Designing a minibinder for a rosid pyridoxamine kinase domain protein

The target is a pyridoxamine kinase/phosphomethylpyrimidine kinase domain-containing protein from rosids.

Target sequence: MEMQRDSGSITKDHLGFRVPHVLTVAGSDSGAGAGIQADLKACAARGVYCSTVITAVTAQNTVGVQGVDIVPEDFVAKQLRSVLSDMQVDVVVFLSYYFRIWTIV

Starting binder sequence: MEEEKEKLAQEAAEKAKQKWEEFHKDNGGRLSKEERVEMIVDMVLMLAKKMPDVDNVVFIIFLDSSGEIPSIKALFIN

Predicted starting complex, target first:
């Protein structure tokens, strides 16, 4: 039996090989130049499946960050569990910058 | 100061790997699916919380379906 699949799943390429899955852990950049937005675009361009865990939601554009809503640690963990418990993740990638904001008082 | 920050980031990655190795050893070298998920979650959160003021390091955690200890790399960007 081939791998069971309902419509809309993209886990294999045109040669039948399993598509690599990257989980990116980052902030959400409203300007889309960084964060999970940039990571999603990079993964899509390379034929890599990308899931996301959001650590903060920024109001951000090309000149700076105007506001930040920090995602609580327990909800970051909840996002991680949701992806990791259900999906096969090959790599987790994150930039240390996106976690610095958790230490801001 | 960049060399000091790189050293701290590499030390954090090594400490995370060591804690994973200790937990794996304490569990007889076998982890349930749920235990593996929690270990990955704990590793990500530990790396995030133990980082000094370093904002130019990418952590890459390579996962293996066999349940072996993950490989962790720290890459520094300009």

Nothing here was measured experimentally; all structures and effects on binding are computational predictions.

1. Problem: In the starting binder, our first reference, helix residue M51 grazes target S96 and strand residue F62 rests against target V91. Do M51N and F62M make it a weaker binder? Solution: Not weaker, just about equivalent in the prediction. N51 makes no lasting contact, while M62 still meets V91, which suggests that an aromatic ring is not essential there. The reference stays.

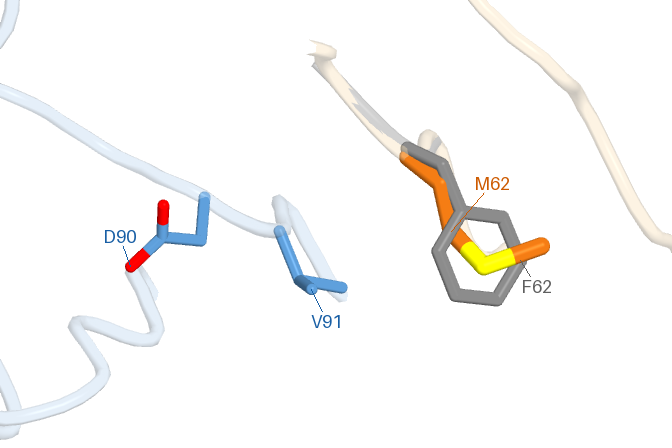
F62M beside target D90 and V91, with the old side chain gray, the new one orange and target residues blue. These views use one predicted model apiece and draw its polar contacts as dashes; the text follows the consensus of the predictions, so the two can differ.

2. Problem: Binder loop residue P52 brushes target R100, and F62 lies against target V91. Would P52E and F62Y help or hurt the interaction? Solution: They are predicted to help, and this becomes the reference. E52 reaches target T103, Y62 keeps V91, and binder V37 and V58 gain target S85 and L95. Replacing proline may let the loop settle better, though either mutation could be responsible.

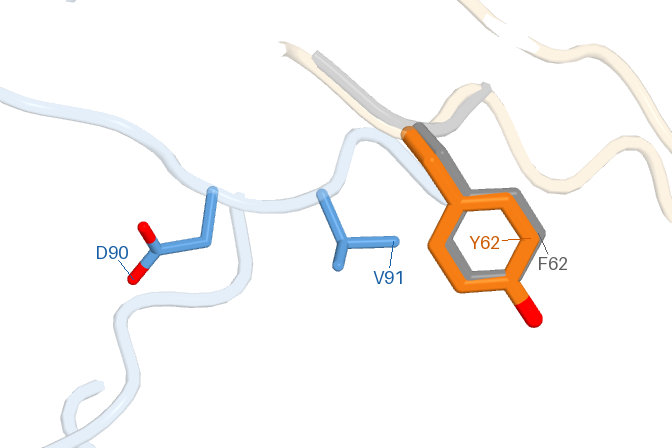
F62Y with target D90 and V91.

3. Problem: Binder L47 in the helix and F59 in the strand both press against target F94. Is the L47Y, F59Y variant likely to gain or lose affinity? Solution: Likely to lose it, so the reference stands. Y59 keeps its side-chain contact and backbone hydrogen bond with F94, but Y47 hardly reaches that ring. The greasy surroundings of F94 may suit tyrosine's bulk or hydroxyl poorly.

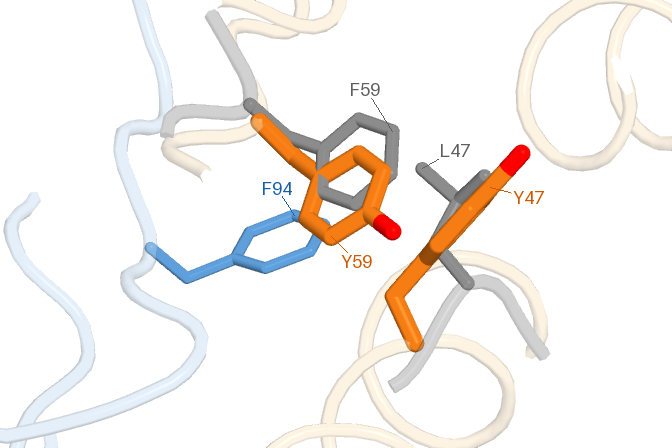
F59Y and L47Y around target F94.

4. Problem: On the binder helix, V41 touches target A77 and L80, and L45 touches target E73 and W102. Where does the V41I, L45F variant land relative to the reference? Solution: Above it in the prediction, so both mutations carry forward. I41 meets L80 and R81, while F45 spreads across target E73, V76, A77, F99 and W102. Fuller hydrophobic packing plausibly outweighs the loss of binder K49's salt bridge to E73.

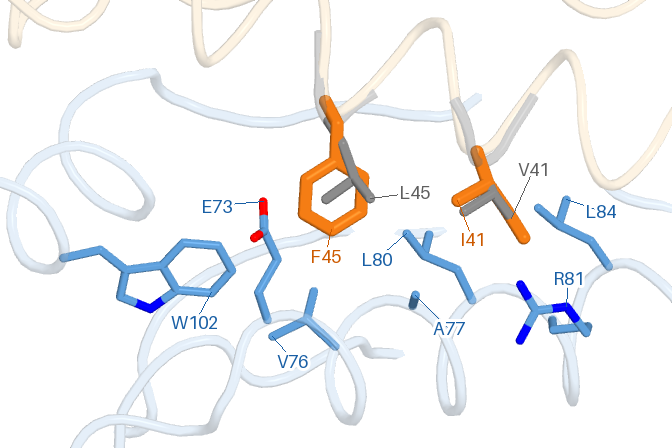
L45F and V41I among target E73, V76, A77, L80, R81, L84 and W102.

5. Problem: Binder L47 leans on target F94, and the backbone of loop residue N56 hydrogen-bonds to target S96. Might L47M and N56G weaken binding? Solution: Yes, binding is predicted to be weaker, and neither is kept. M47 still meets F94, but G56 only skims S96. Glycine may loosen the loop, a cost that new salt bridges from binder K49 and D55 apparently do not repay.

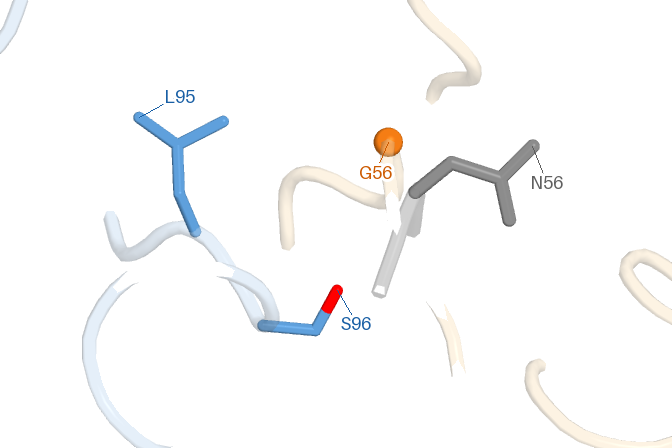
N56G near target L95 and S96.

6. Problem: Binder V44 sits against target F94 and F99, and binder I77, near the chain's end, against target L95. Would V44I and I77N help or hurt? Solution: Hurt, by the prediction, so both are dropped. I44 adds target L80 and V92, but N77 lets go of L95, and binder N56 loses its bond to target S96. Either crowding at 44 or lost hydrophobic cover at 77 could explain it.

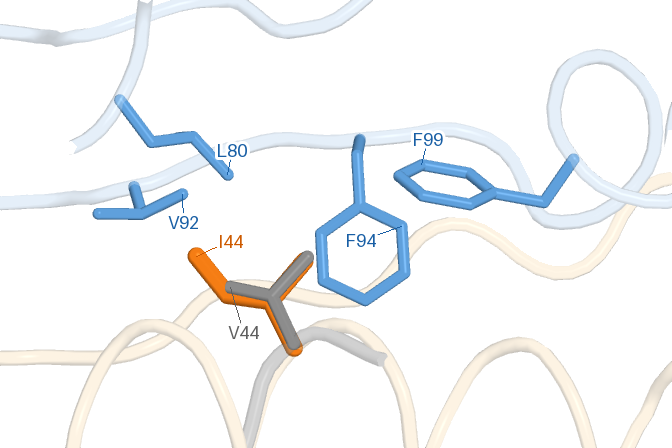
V44I among target L80, V92, F94 and F99.

7. Problem: In the binder strand, V57 hydrogen-bonds through its backbone to target S96, and Y62 covers target V91. Assess whether V57I with Y62N gains or loses affinity. Solution: A large loss is predicted, and the reference holds. I57 retains the hydrogen bonds, whereas N62 only grazes target D90 and V91. A short polar side chain probably covers valine poorly, though I57 may share the blame.

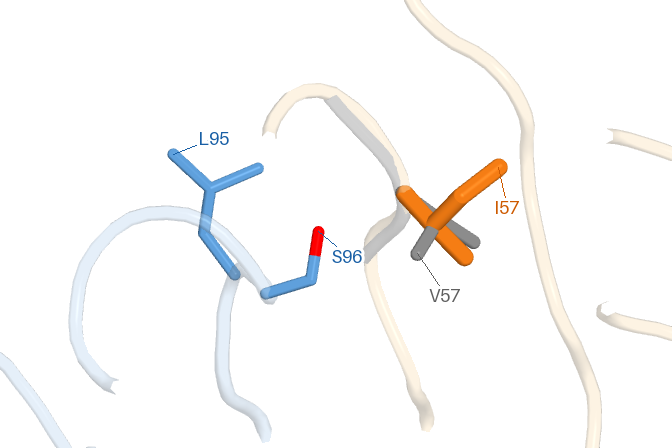
V57I beside target L95 and S96.

8. Problem: Binder F45 spans target E73, V76, A77, F99 and W102, while binder I77 touches target L95. Where do F45I and I77V place the design? Solution: Below the reference in computed binding, so they are set aside. I45 keeps only E73 and W102, and V77 scarcely reaches L95. Both side chains shrink, and the likely cost is thinner hydrophobic packing.

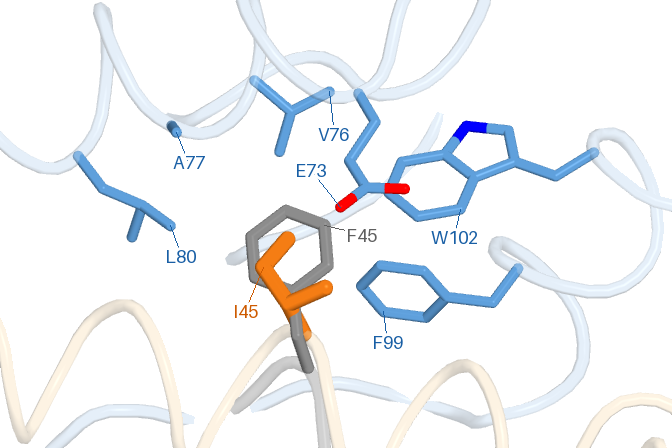
F45I facing target E73, V76, A77, L80, F99 and W102.

9. Problem: Binder F59 meets target F94 through both backbone and side chain, and Y62 rests on target V91. Do F59V and Y62F make a weaker binder? Solution: Yes, a much weaker one is predicted, and the reference remains. Both positions keep their partners, so their contacts do not explain the drop. Valine may fill less space beside F94, and binder D55 and N56 lose their hold on target Y97 and S96.

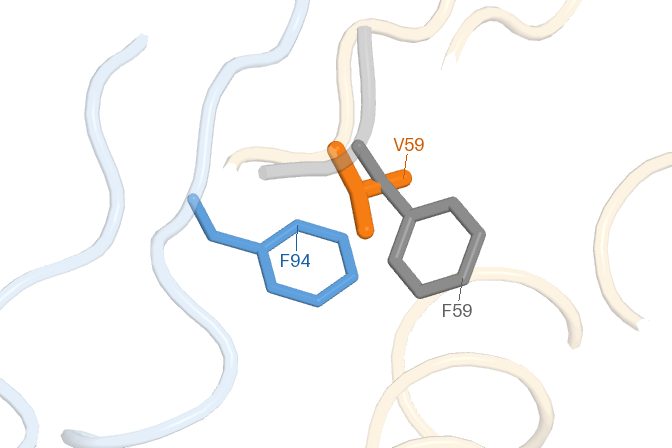
F59V against target F94.

10. Problem: In the binder loop, E52 now hydrogen-bonds through its backbone to target R100, which D53 lightly touches. Would E52A and D53S help or hurt? Solution: They are expected to hurt and are not adopted. A52 just brushes R100, and S53 has no stable partner. Removing acidic residues near an arginine may weaken attraction or reshape the loop, even though binder D55 gains a salt bridge to R100.

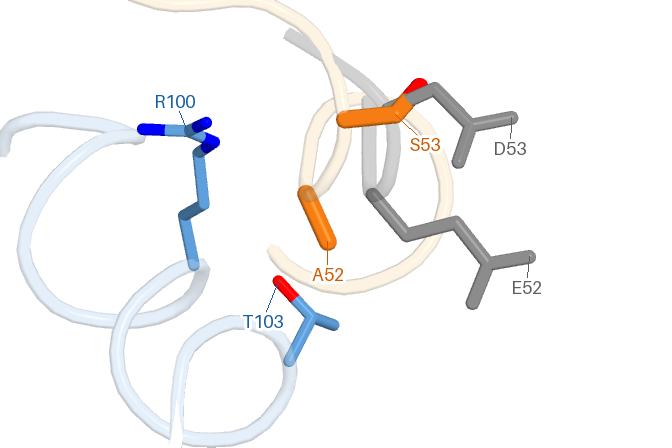
E52A and D53S near target R100 and T103.

11. Problem: Binder I41 lies against target L80 and R81, and binder D55 against target Y97 and R100. Is affinity likely to rise or fall with I41Q and D55A? Solution: It is predicted to fall sharply, leaving the reference unchanged. Q41 touches target A77 and L80 and hydrogen-bonds to R81, but binder E38 loses its salt bridge to that arginine. A55 keeps only Y97. The new hydrogen bond seems poor compensation for disturbing both arginine sites.

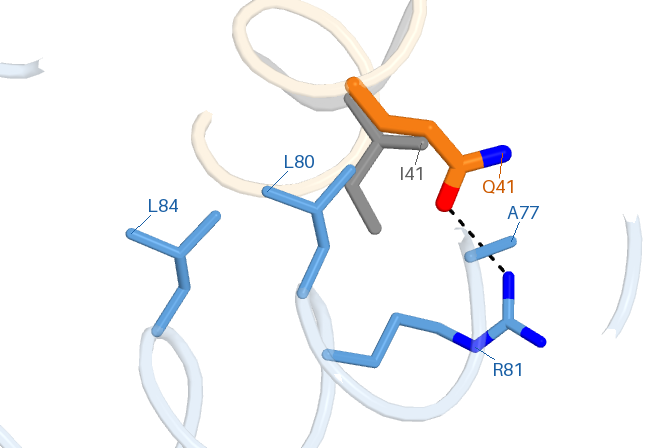
I41Q with target A77, L80, R81 and L84.

12. Problem: Binder V44 contacts target F94 and F99, and loop residue S65 grazes target Q88. Where does the V44A, S65I variant land? Solution: Far below the reference in the prediction, so it is discarded. A44 retains only F94, and the binder shifts on the target. I65 meets target V89 and bonds to the D90 backbone. A cavity at 44 or the new preference at 65 may pull the interface out of alignment.

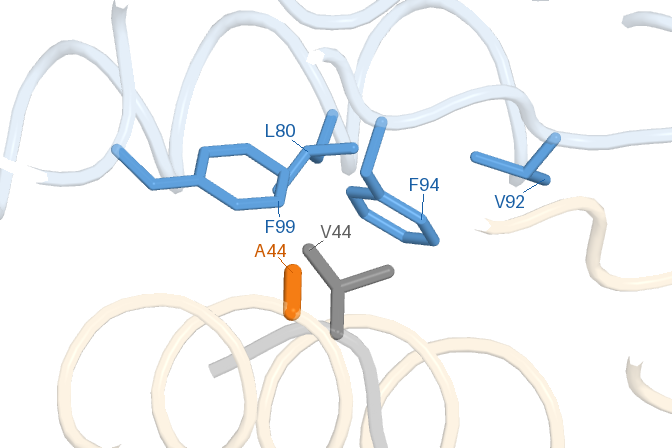
V44A among target L80, V92, F94 and F99.

13. Problem: On the binder helix, E38 forms a salt bridge with target R81, and A48 touches target F99. Could E38P and A48L weaken binding? Solution: Yes, greatly, according to the model, and neither is retained. P38 gives up the salt bridge, and proline tends to disrupt helices. L48 reaches target V25, F94 and F99, but binder V44 and F45 lose F99, suggesting that leucine crowds its neighbours.

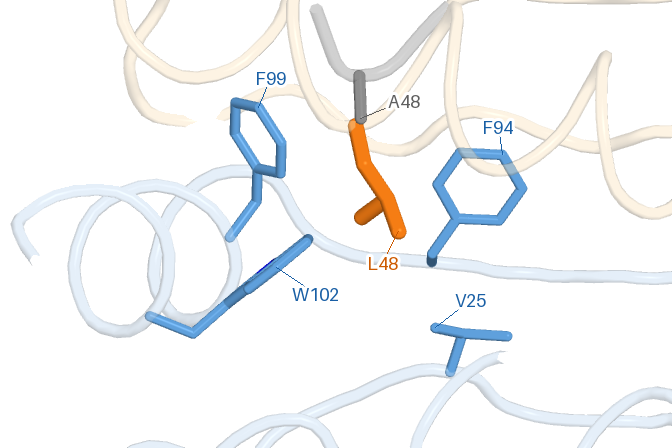
A48L with target V25, F94, F99 and W102.

14. Problem: Binder I41 touches target L80 and R81, and E52's backbone bonds to target R100. Would I41V and E52K help or hurt? Solution: Neither, really: predicted binding is about level, and the reference stays. V41 keeps L80, while K52 skims R100 and target T103. Position 52 therefore seems not to require an acid. The result also hints, without proving it, that F45 supplied most of the gain in step 4.

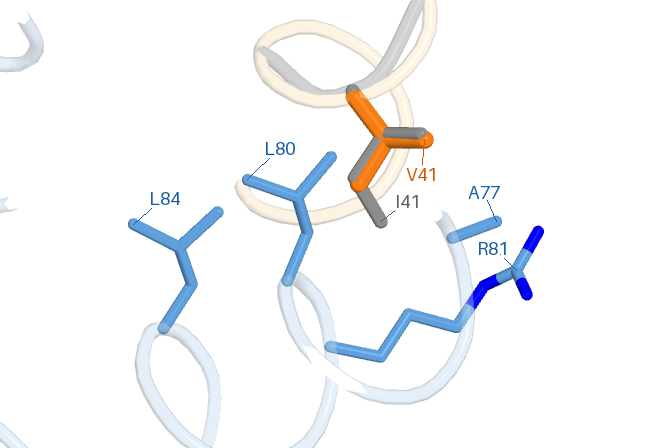
I41V beside target A77, L80, R81 and L84.

15. Problem: Binder F45 fills the patch around target V76, F99 and W102, and strand residue I61 pairs with target V92. Assess whether F45Y with I61F gains or loses affinity. Solution: It likely loses affinity and is not carried forward. Y45 hydrogen-bonds to the backbone of target E73 and A77, and F61 adds target F94. These gains do not explain the decline; burying a hydroxyl or fitting a larger ring may be costly.

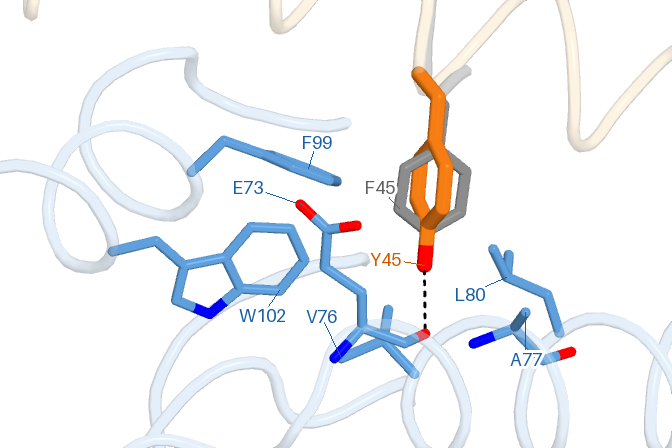
F45Y facing target E73, V76, A77, L80, F99 and W102.

16. Problem: Binder A48 touches target F99, and binder F59 pairs with target F94. Where do A48L and F59Y leave the design? Solution: Far below the reference in predicted binding, so both are rejected. Y59 keeps its contacts, but L48 finds no steady partner. Binder V44 and F45 lose F99, as in step 13, which points to crowding by leucine, although Y59 has also featured in a decline.

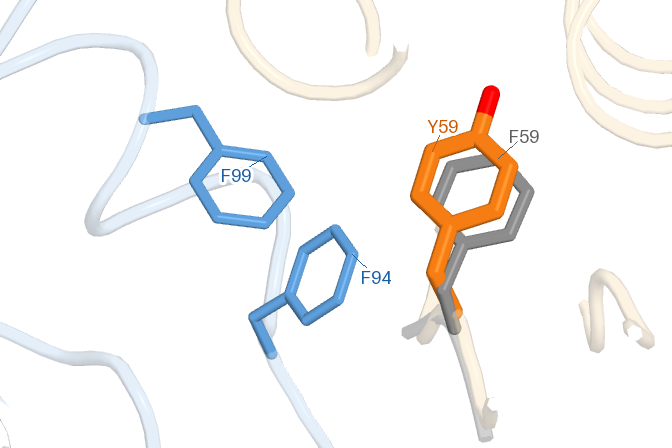
F59Y near target F94 and F99.

17. Problem: Binder V54 hydrogen-bonds through its backbone to target S96, and binder I77 rests on target L95. Do V54E and I77W make a weaker binder? Solution: Yes, the prediction is weaker, and the reference holds. E54 and W77 keep those same partners, so the cause is unclear. Binder N56 loses its bond to S96, perhaps reflecting a disturbed loop.

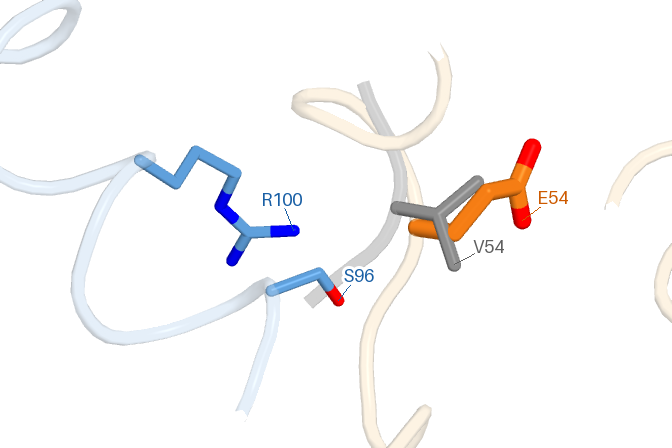
V54E near target S96 and R100.

The best design is the one from step 4. It carries V41I, L45F, P52E and F62Y, and is predicted to bind far better than the start, with a confidently modelled interface.

Final binder sequence: MEEEKEKLAQEAAEKAKQKWEEFHKDNGGRLSKEERVEMIIDMVFMLAKKMEDVDNVVFIIYLDSSGEIPSIKALFIN

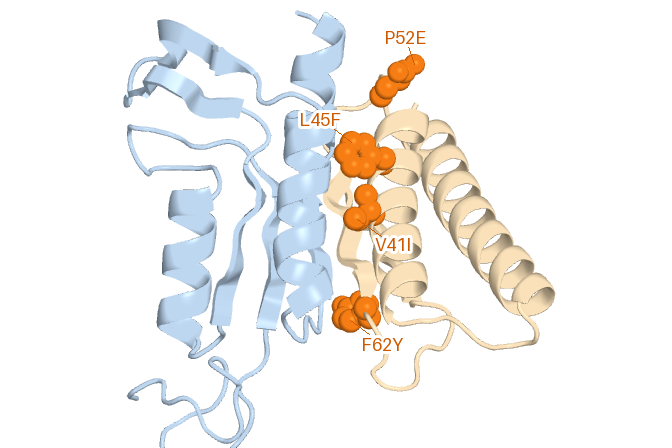
The final complex, with the target pale blue, the binder pale orange and side chains that differ from the start as orange spheres.

The predictions favor a binder that lays a hydrophobic helix face against the target's helices and pairs a strand with its exposed strand. On the binder helix, they favor phenylalanine at 45 for the patch around target F99 and W102, isoleucine or valine at 41 for target L80, valine at 44, leucine at 47 and a small alanine at 48. Binder E38 supplies a salt bridge to target R81.

Binder residues 57, 59, 61 and 63 hydrogen-bond along the backbone of target S96, F94, V92 and D90. The favored side chains are phenylalanine at 59, a large one such as tyrosine at 62 over target V91, and isoleucine at 77 against target L95. In the loop, D55 and N56 maintain contact with target Y97, R100 and S96.

Because mutations came in pairs, single-position preferences remain inferences. Still, the predictions argue against bulk at 48, proline within the helix, and smaller or polar replacements at the hydrophobic anchors, even when a mutation adds a hydrogen bond or salt bridge.